The surface this binder covers is a methionine-rich stretch of helix, and the loop just after it, on a DUF2383 domain-containing protein from the Terrabacteria group. An 83-residue minibinder lies against it with two helices. None of these binders has been made or tested, so all structures and binding effects are predictions.

The target: MMNGNAELLNFIYQNSQMGTETVPRLLELVKNEKMRAHLQNQLKGYEDFQKKARSLLQKHGCEEKELSGMEKMKTYLMMNVQTMMDKSDSHIAQMMIQGSTMGITDAVKKLHDYSDAEKEIQTLMKDLQEFEEKSIEKLKEFL

The starting binder: SNLTPEERAGAEHRKKVLKKEAAPGMPNLLERLFKSTDRKEQFRIFRAAIQYKAVMERYLNGEITEEETLRRLAEIIAALRAQ

Co-folded model of the target and the binder:
């Protein structure tokens, strides 16, 4: 049975997992104290979304689908490549903005595709979208 | 780390060369990898991207020449297209 609740929640879970897997690695490179503080807040936000999505997956009897090993490896490869040439705070901010933009785009598409999902789940996705939008605005300060 | 002036100049030169001649190919590989939904295609592109990255790293570290770097990168792309 197709389940819009599961589709939205697993997107939120996986998008957040991408954040919790990548942000700590970028923190190893970022030097600016204000930017580091923002990244730590962003990491906490992803951890919170991951927990909320997991809780709602359980509440709705949906299977939790983690990022695969291949997806994690693809992400680490991309980060290593992008920082190989330029490890500056400005470049890292640019990388993060690009990633958040893709996440927002995907979130909006998912909301349209699964508009009949439970309201609380749609609200959590909209909260994630807003979180990413606010993160982008703060990251612009470090370009 | 603290490089000598000569080491820093060499590293900076290799970055410039790589940025112009090789690095533009990597964003394309990554985009194709992330857009692909076919598992066999994903594996082929992933392998190519890892090989491409490894060659770029060796060049940045001064381990291989510019000529050898460009040759190896082209071979990786050609092999991927032939599959």
């Amino acid at each position: 049975m197709m389940n819009g609740n599961a589709e939205l929640l697993n997107f939120i879970y996986q998008n957040s997992q991408m954040g919790t897997e990548t942000v700590p690695r970028l923190l190893e490179l970022v030097k600016n104290e204000k930017m580091r503080a923002h990244l730590q807040n962003q990491l906490k936000g992803y951890e919170d979304f991951q927990k909320k999505a997991r809780s709602l997956l359980q509440k709705h009897g949906c299977e939790e689908k983690e990022l695969s090993g291949m997806e994690k490896m693809k992400t680490y490869l991309m980060m290593n490549v992008q920082t190989m040439m330029d490890k500056s705070d400005s470049h890292i901010a640019q990388m993060m903005i690009q990633g958040s933009t893709m996440g927002i785009t995907d979130a909006v598409k998912k909301l349209h595709d699964y508009s009949d999902a439970e309201k609380e789940i749609q609200t959590l996705m909209k909260d994630l979208q807003e979180f990413e939008e606010k993160s982008i605005e703060k990251l612009k300060e470090f370009l | 780390s603290n490089l000598t002036p000569e080491e820093r100049a060499g590293a900076e030169h290799r970055k410039k060369v790589l940025k112009k001649e090789a690095a533009p190919g990597m964003p394309n590989l990554l985009e194709r990898l992330f857009k692909s939904t076919d598992r066999k295609e994903q594996f082929r592109i992933f392998r190519a991207a890892i090989q491409y990255k490894a060659v770029m790293e060796r060049y940045l570290n001064g381990e291989i020449t510019e000529e050898e770097t460009l040759r190896r990168l082209a071979e990786i792309i050609a092999a991927l297209r032939a599959q």

The covered patch runs from target M70 to M85. Each mutant is compared with the parent sequence, meaning the best design so far.

## Position 60

What is the verdict on L60R? Predicted to be detrimental. In the binder's second helix, L60 rests against target M84, while the arginine mutant has no reliable pose. A charged group is probably a poor replacement for leucine beside a greasy methionine.

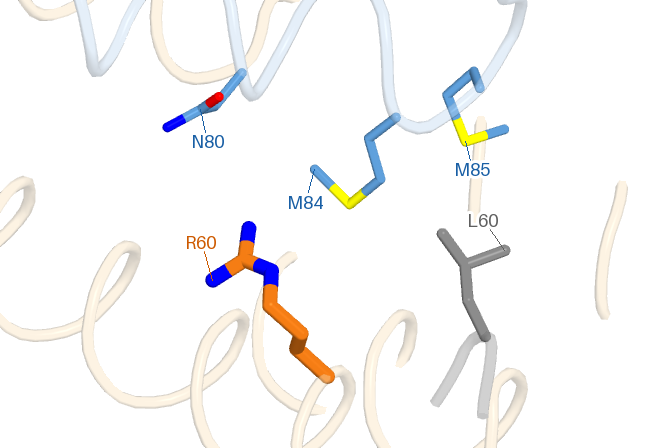
L60R is overlaid on the earlier design's pose near target N80, M84 and M85, with the old side chain gray, the new one orange and target residues blue. These views use one predicted model apiece and draw its polar contacts as dashes; the text follows the consensus of the predictions, so the two can differ.

## Position 46

Does F46Y compromise binding? No, the prediction improves. Both rings lie against target M73 and L77 from the second helix. Tyrosine keeps the aromatic face and adds a hydroxyl, but the unchanged contacts don't explain the gain. Y46 joins the parent sequence.

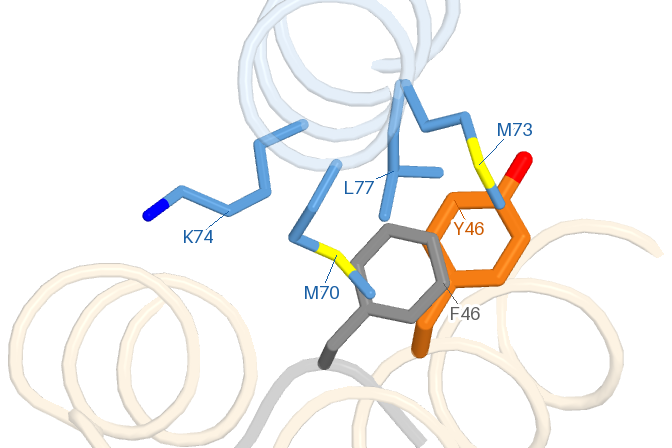
F46Y is shown with target M70, M73, K74 and L77.

## Positions 53 and 57

Imagine the parent sequence with K53A and E57M. How would its affinity compare? It is predicted to be far lower, with no dependable pose. Both sit in the second helix, where K53 stretches across target L77, N80, V81 and M84, and E57 touches M84. Losing lysine's long carbon chain could leave a gap, though this mutant cannot separate the swaps.

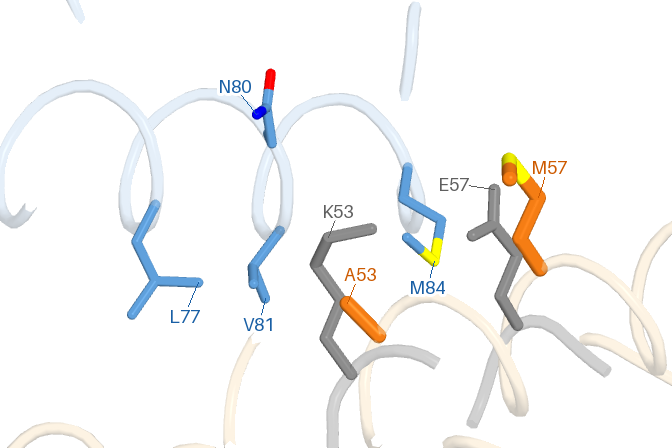
K53A and E57M are shown with target L77, N80, V81 and M84.

## Back to 46

How does Y46I fare? Very poorly in the prediction. Tyrosine covers target M73 and L77, whereas the isoleucine mutant cannot be placed with confidence. Since phenylalanine also makes those contacts, the site seems to need a ring's reach and flat face, beyond mere hydrophobicity.

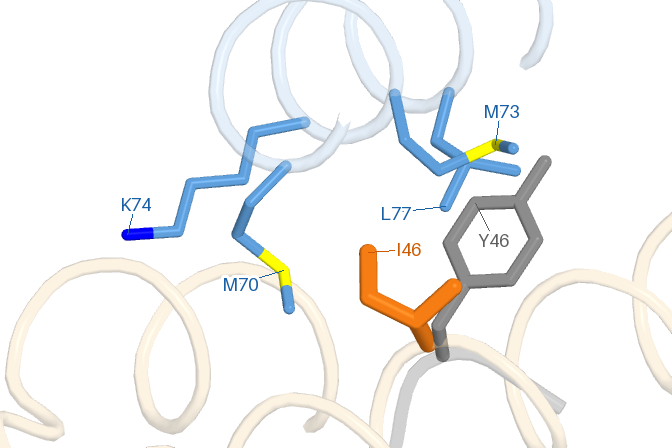
Y46I is shown with target M70, M73, K74 and L77.

## Position 53 alone

Does K53Y weaken binding? Yes, it is expected to. Tyrosine meets the same target residues as lysine, L77, N80, V81 and M84, but binder E57 loses its hold on M84. A rigid ring may fit this space less comfortably than a flexible chain.

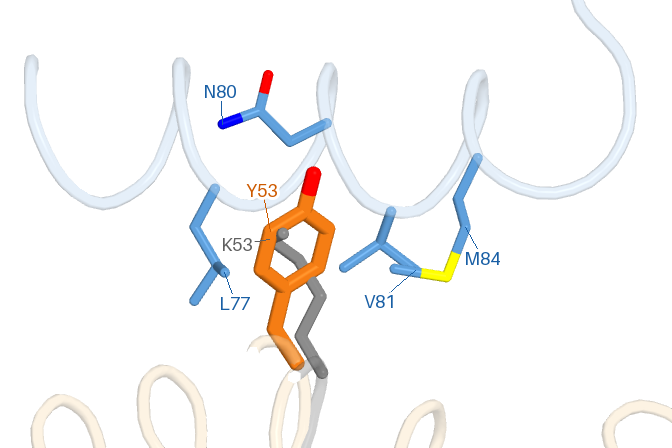
K53Y is shown with target L77, N80, V81 and M84.

## Position 27

What would P27Y do to affinity? It is predicted to raise it greatly. Proline, in the first helix, makes no lasting contact, while tyrosine reaches target M78, V81 and Q82. Covering this extra surface plausibly outweighs the lost contact between binder K15 and target M85, and removing proline may also suit the helix. Y27 is carried forward.

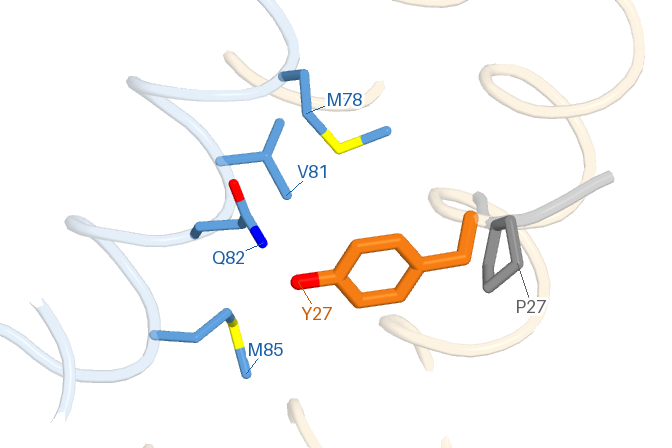
P27Y is shown with target M78, V81, Q82 and M85.

## Position 57 alone

Where does E57A come out? Neutral, as modelled. Glutamate leans on target M84 and alanine only grazes it, while binder K53 picks up target L77. The glutamate appears dispensable, but with no gain the parent sequence keeps it.

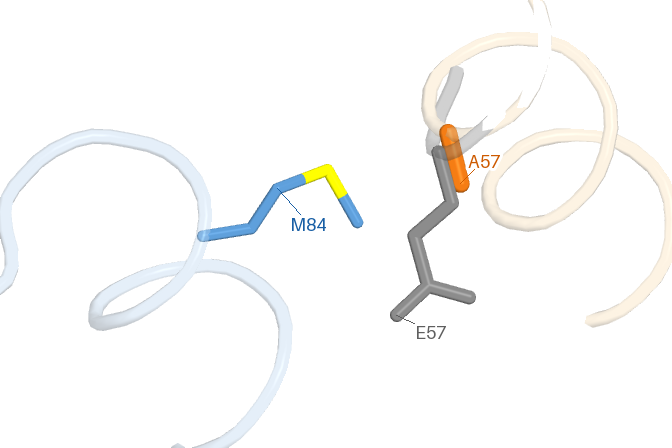
E57A is shown with target M84.

## Positions 33 and 53

Do L33K and K53F together hurt binding? Yes, severely in the prediction, and the pose becomes uncertain. First-helix L33 normally touches target K74, and K53 lies over N80, V81 and M84. One swap risks putting like charges together, and the other brings a ring back to 53. Either could be responsible.

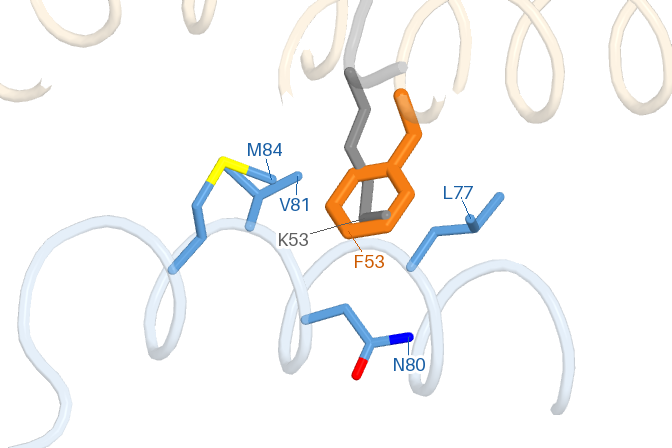
K53F is shown with target L77, N80, V81 and M84.

## Positions 27 and 57

Suppose the binder carries Y27L and E57K. How does its affinity compare? The predicted affinity is lower. Leucine fails to hold tyrosine's contacts with target M78, V81 and Q82. Lysine at 57 still meets M84, and binder K53 gains L77. The missing ring is the likelier cause, although neither swap is tried alone.

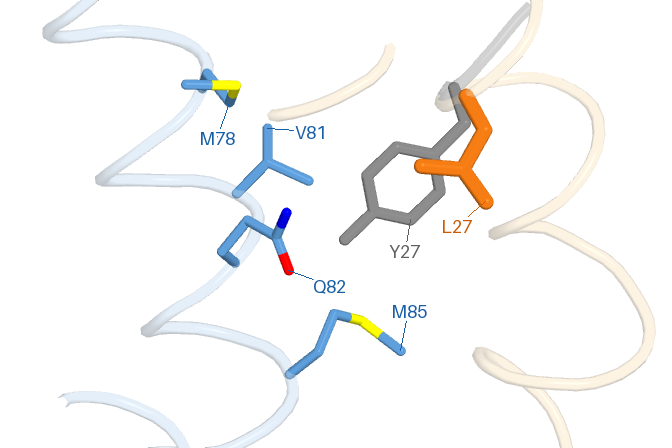
Y27L is shown with target M78, V81, Q82 and M85.

## Position 18

What is the call on L18F? Detrimental to predicted binding. Either side chain meets target M85 from the first helix. With phenylalanine, binder A23 also gains M85, but Y27 loses target M78. The added bulk may shift the helix at the expense of a more useful contact.

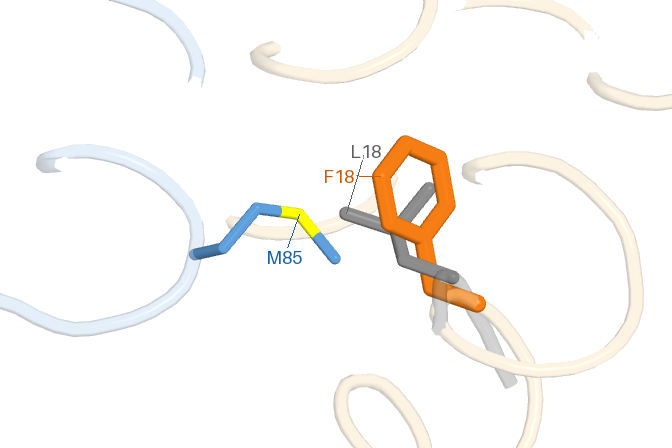
L18F is shown with target M85.

## Positions 23 and 39

Does pairing A23F with R39P set binding back? No, it is a computed improvement. First-helix A23 only brushes target M85, whereas phenylalanine settles against V81, M84 and M85. Position 39, in the second helix, makes no persistent contact either way. Binder K15 and L60 gain target M85 and K53 gains L77, while F43 loses M70.

Filling that hydrophobic corner is the natural explanation, but a contribution from proline cannot be excluded. Both swaps enter the parent sequence.

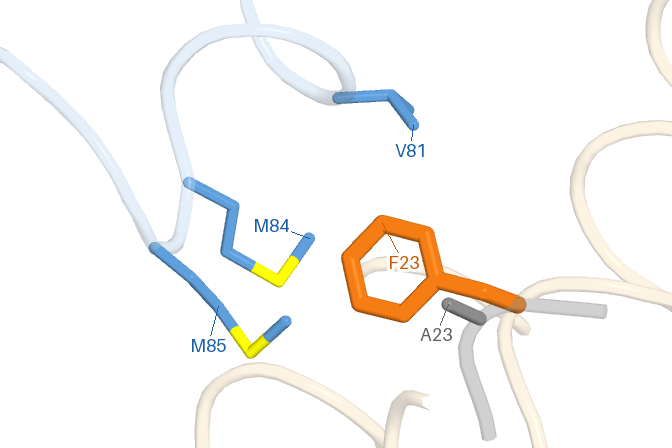
A23F is shown with target V81, M84 and M85.

## Position 30

How would a binder differing only by L30T compare? Its expected affinity is lower. From the first helix, leucine spans target L77, M78 and V81, but threonine retains only M78. It is probably too short and polar for this oily center of the patch.

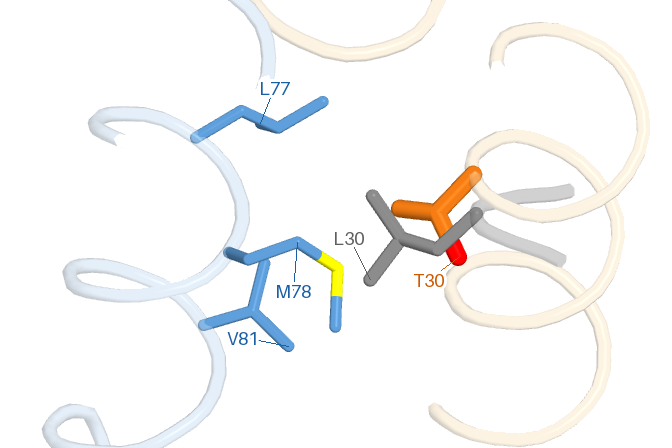
L30T is shown with target L77, M78 and V81.

## Position 42

What comes of Q42E? It is predicted to be neutral. Glutamine, in the second helix, touches target M70. Glutamate keeps that contact and forms a salt bridge with K74. The attraction may only repay the cost of pulling water away from the charges. Q42 stays.

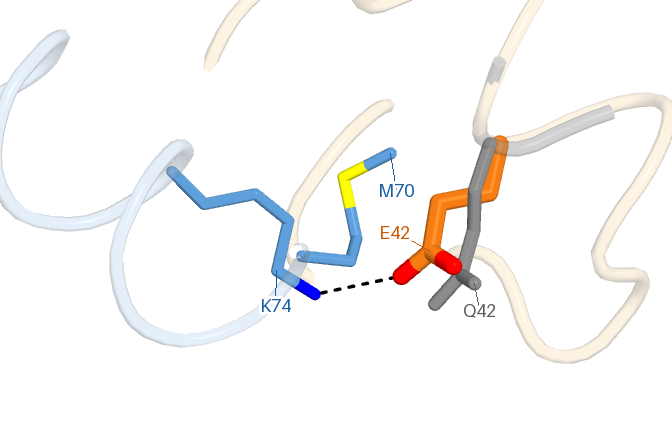
Q42E is shown with target M70 and K74.

## Position 34

Is binding compromised by F34V? Yes, heavily, according to the prediction. The first-helix phenylalanine lies against target K74 and M78, while valine scarcely reaches K74 and loses M78. A broad ring can cover both long side chains, which valine seems too small to do.

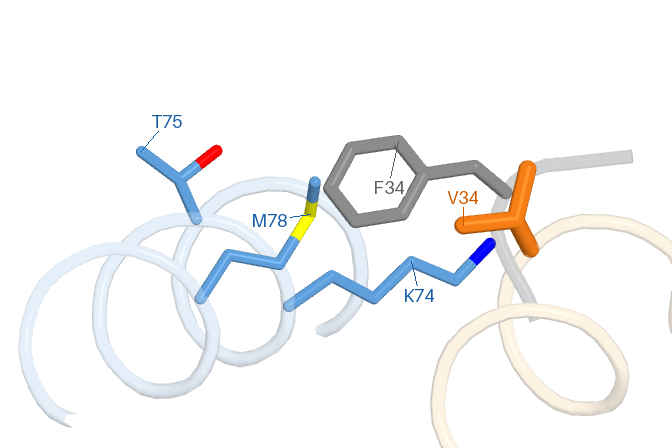
F34V is shown with target K74, T75 and M78.

## Positions 26 and 30

Picture M26Y and L30F together. What happens to affinity? It is predicted to fall sharply. In the first helix, Y26 keeps methionine's contact with target V81, adds L77 and hydrogen-bonds to the L77 backbone. F30 holds L77 and M78 but loses V81.

Elsewhere, binder K15 hydrogen-bonds to the backbone of target M85 and A49 gains L77. However, L18 loses M85, Y27 loses V81, and L33 trades K74 for M70. The two rings may crowd the interface out of register, with neither separately to blame.

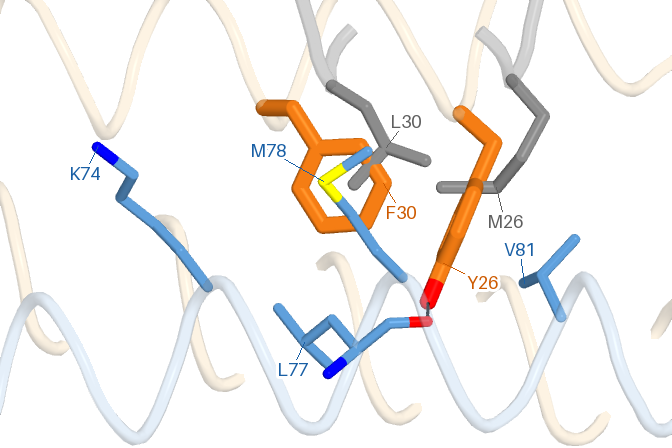
L30F and M26Y are shown with target K74, L77, M78 and V81.

## Back to 60

What is the verdict on L60N? Strongly detrimental in the model. Leucine now touches target M84 and M85, while asparagine keeps no stable contact. Together with the arginine mutant, this suggests that the methionines need a nonpolar partner here.

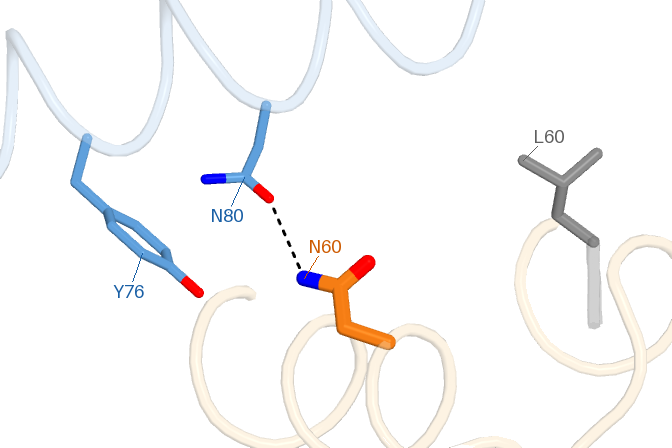
L60N is shown near target Y76 and N80, with the old binder overlaid on the new pose.

## What this target wants

The best design carries A23F, P27Y, R39P and F46Y. It is predicted to bind far better than the starting binder, with a confidently modelled interface.

Its sequence: SNLTPEERAGAEHRKKVLKKEAFPGMYNLLERLFKSTDPKEQFRIYRAAIQYKAVMERYLNGEITEEETLRRLAEIIAALRAQ

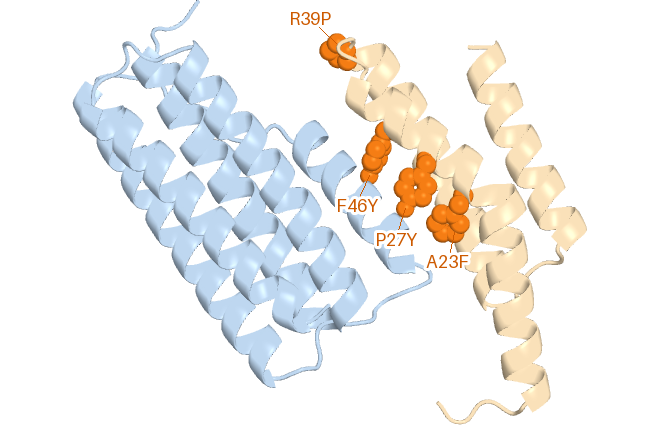
The whole final complex shows the target in pale blue and the binder in pale orange, with side chains that differ from the start as orange spheres.

The predictions favor close, mostly hydrophobic cover of the target's methionine-rich helix. Aromatic rings suit binder position 27 over target M78 and V81, position 34 over K74 and M78, and position 46 over M73 and L77, where tyrosine is preferred. Phenylalanine probably suits 23 as well, beside V81, M84 and M85.

Between the rings, the predictions favor leucine at binder 18, 30 and 60, and a long, flexible lysine at 53. Position 57 tolerates alanine, and a salt bridge from 42 brings no clear gain.

They argue against shrinking the rings at 34 and 46, or placing polar side chains at 30 and 60. They also discourage rings at 18, at 53, or at 26 and 30 together, where the binder already meets the target. Added bulk looks most useful where a small side chain leaves hydrophobic target surface uncovered.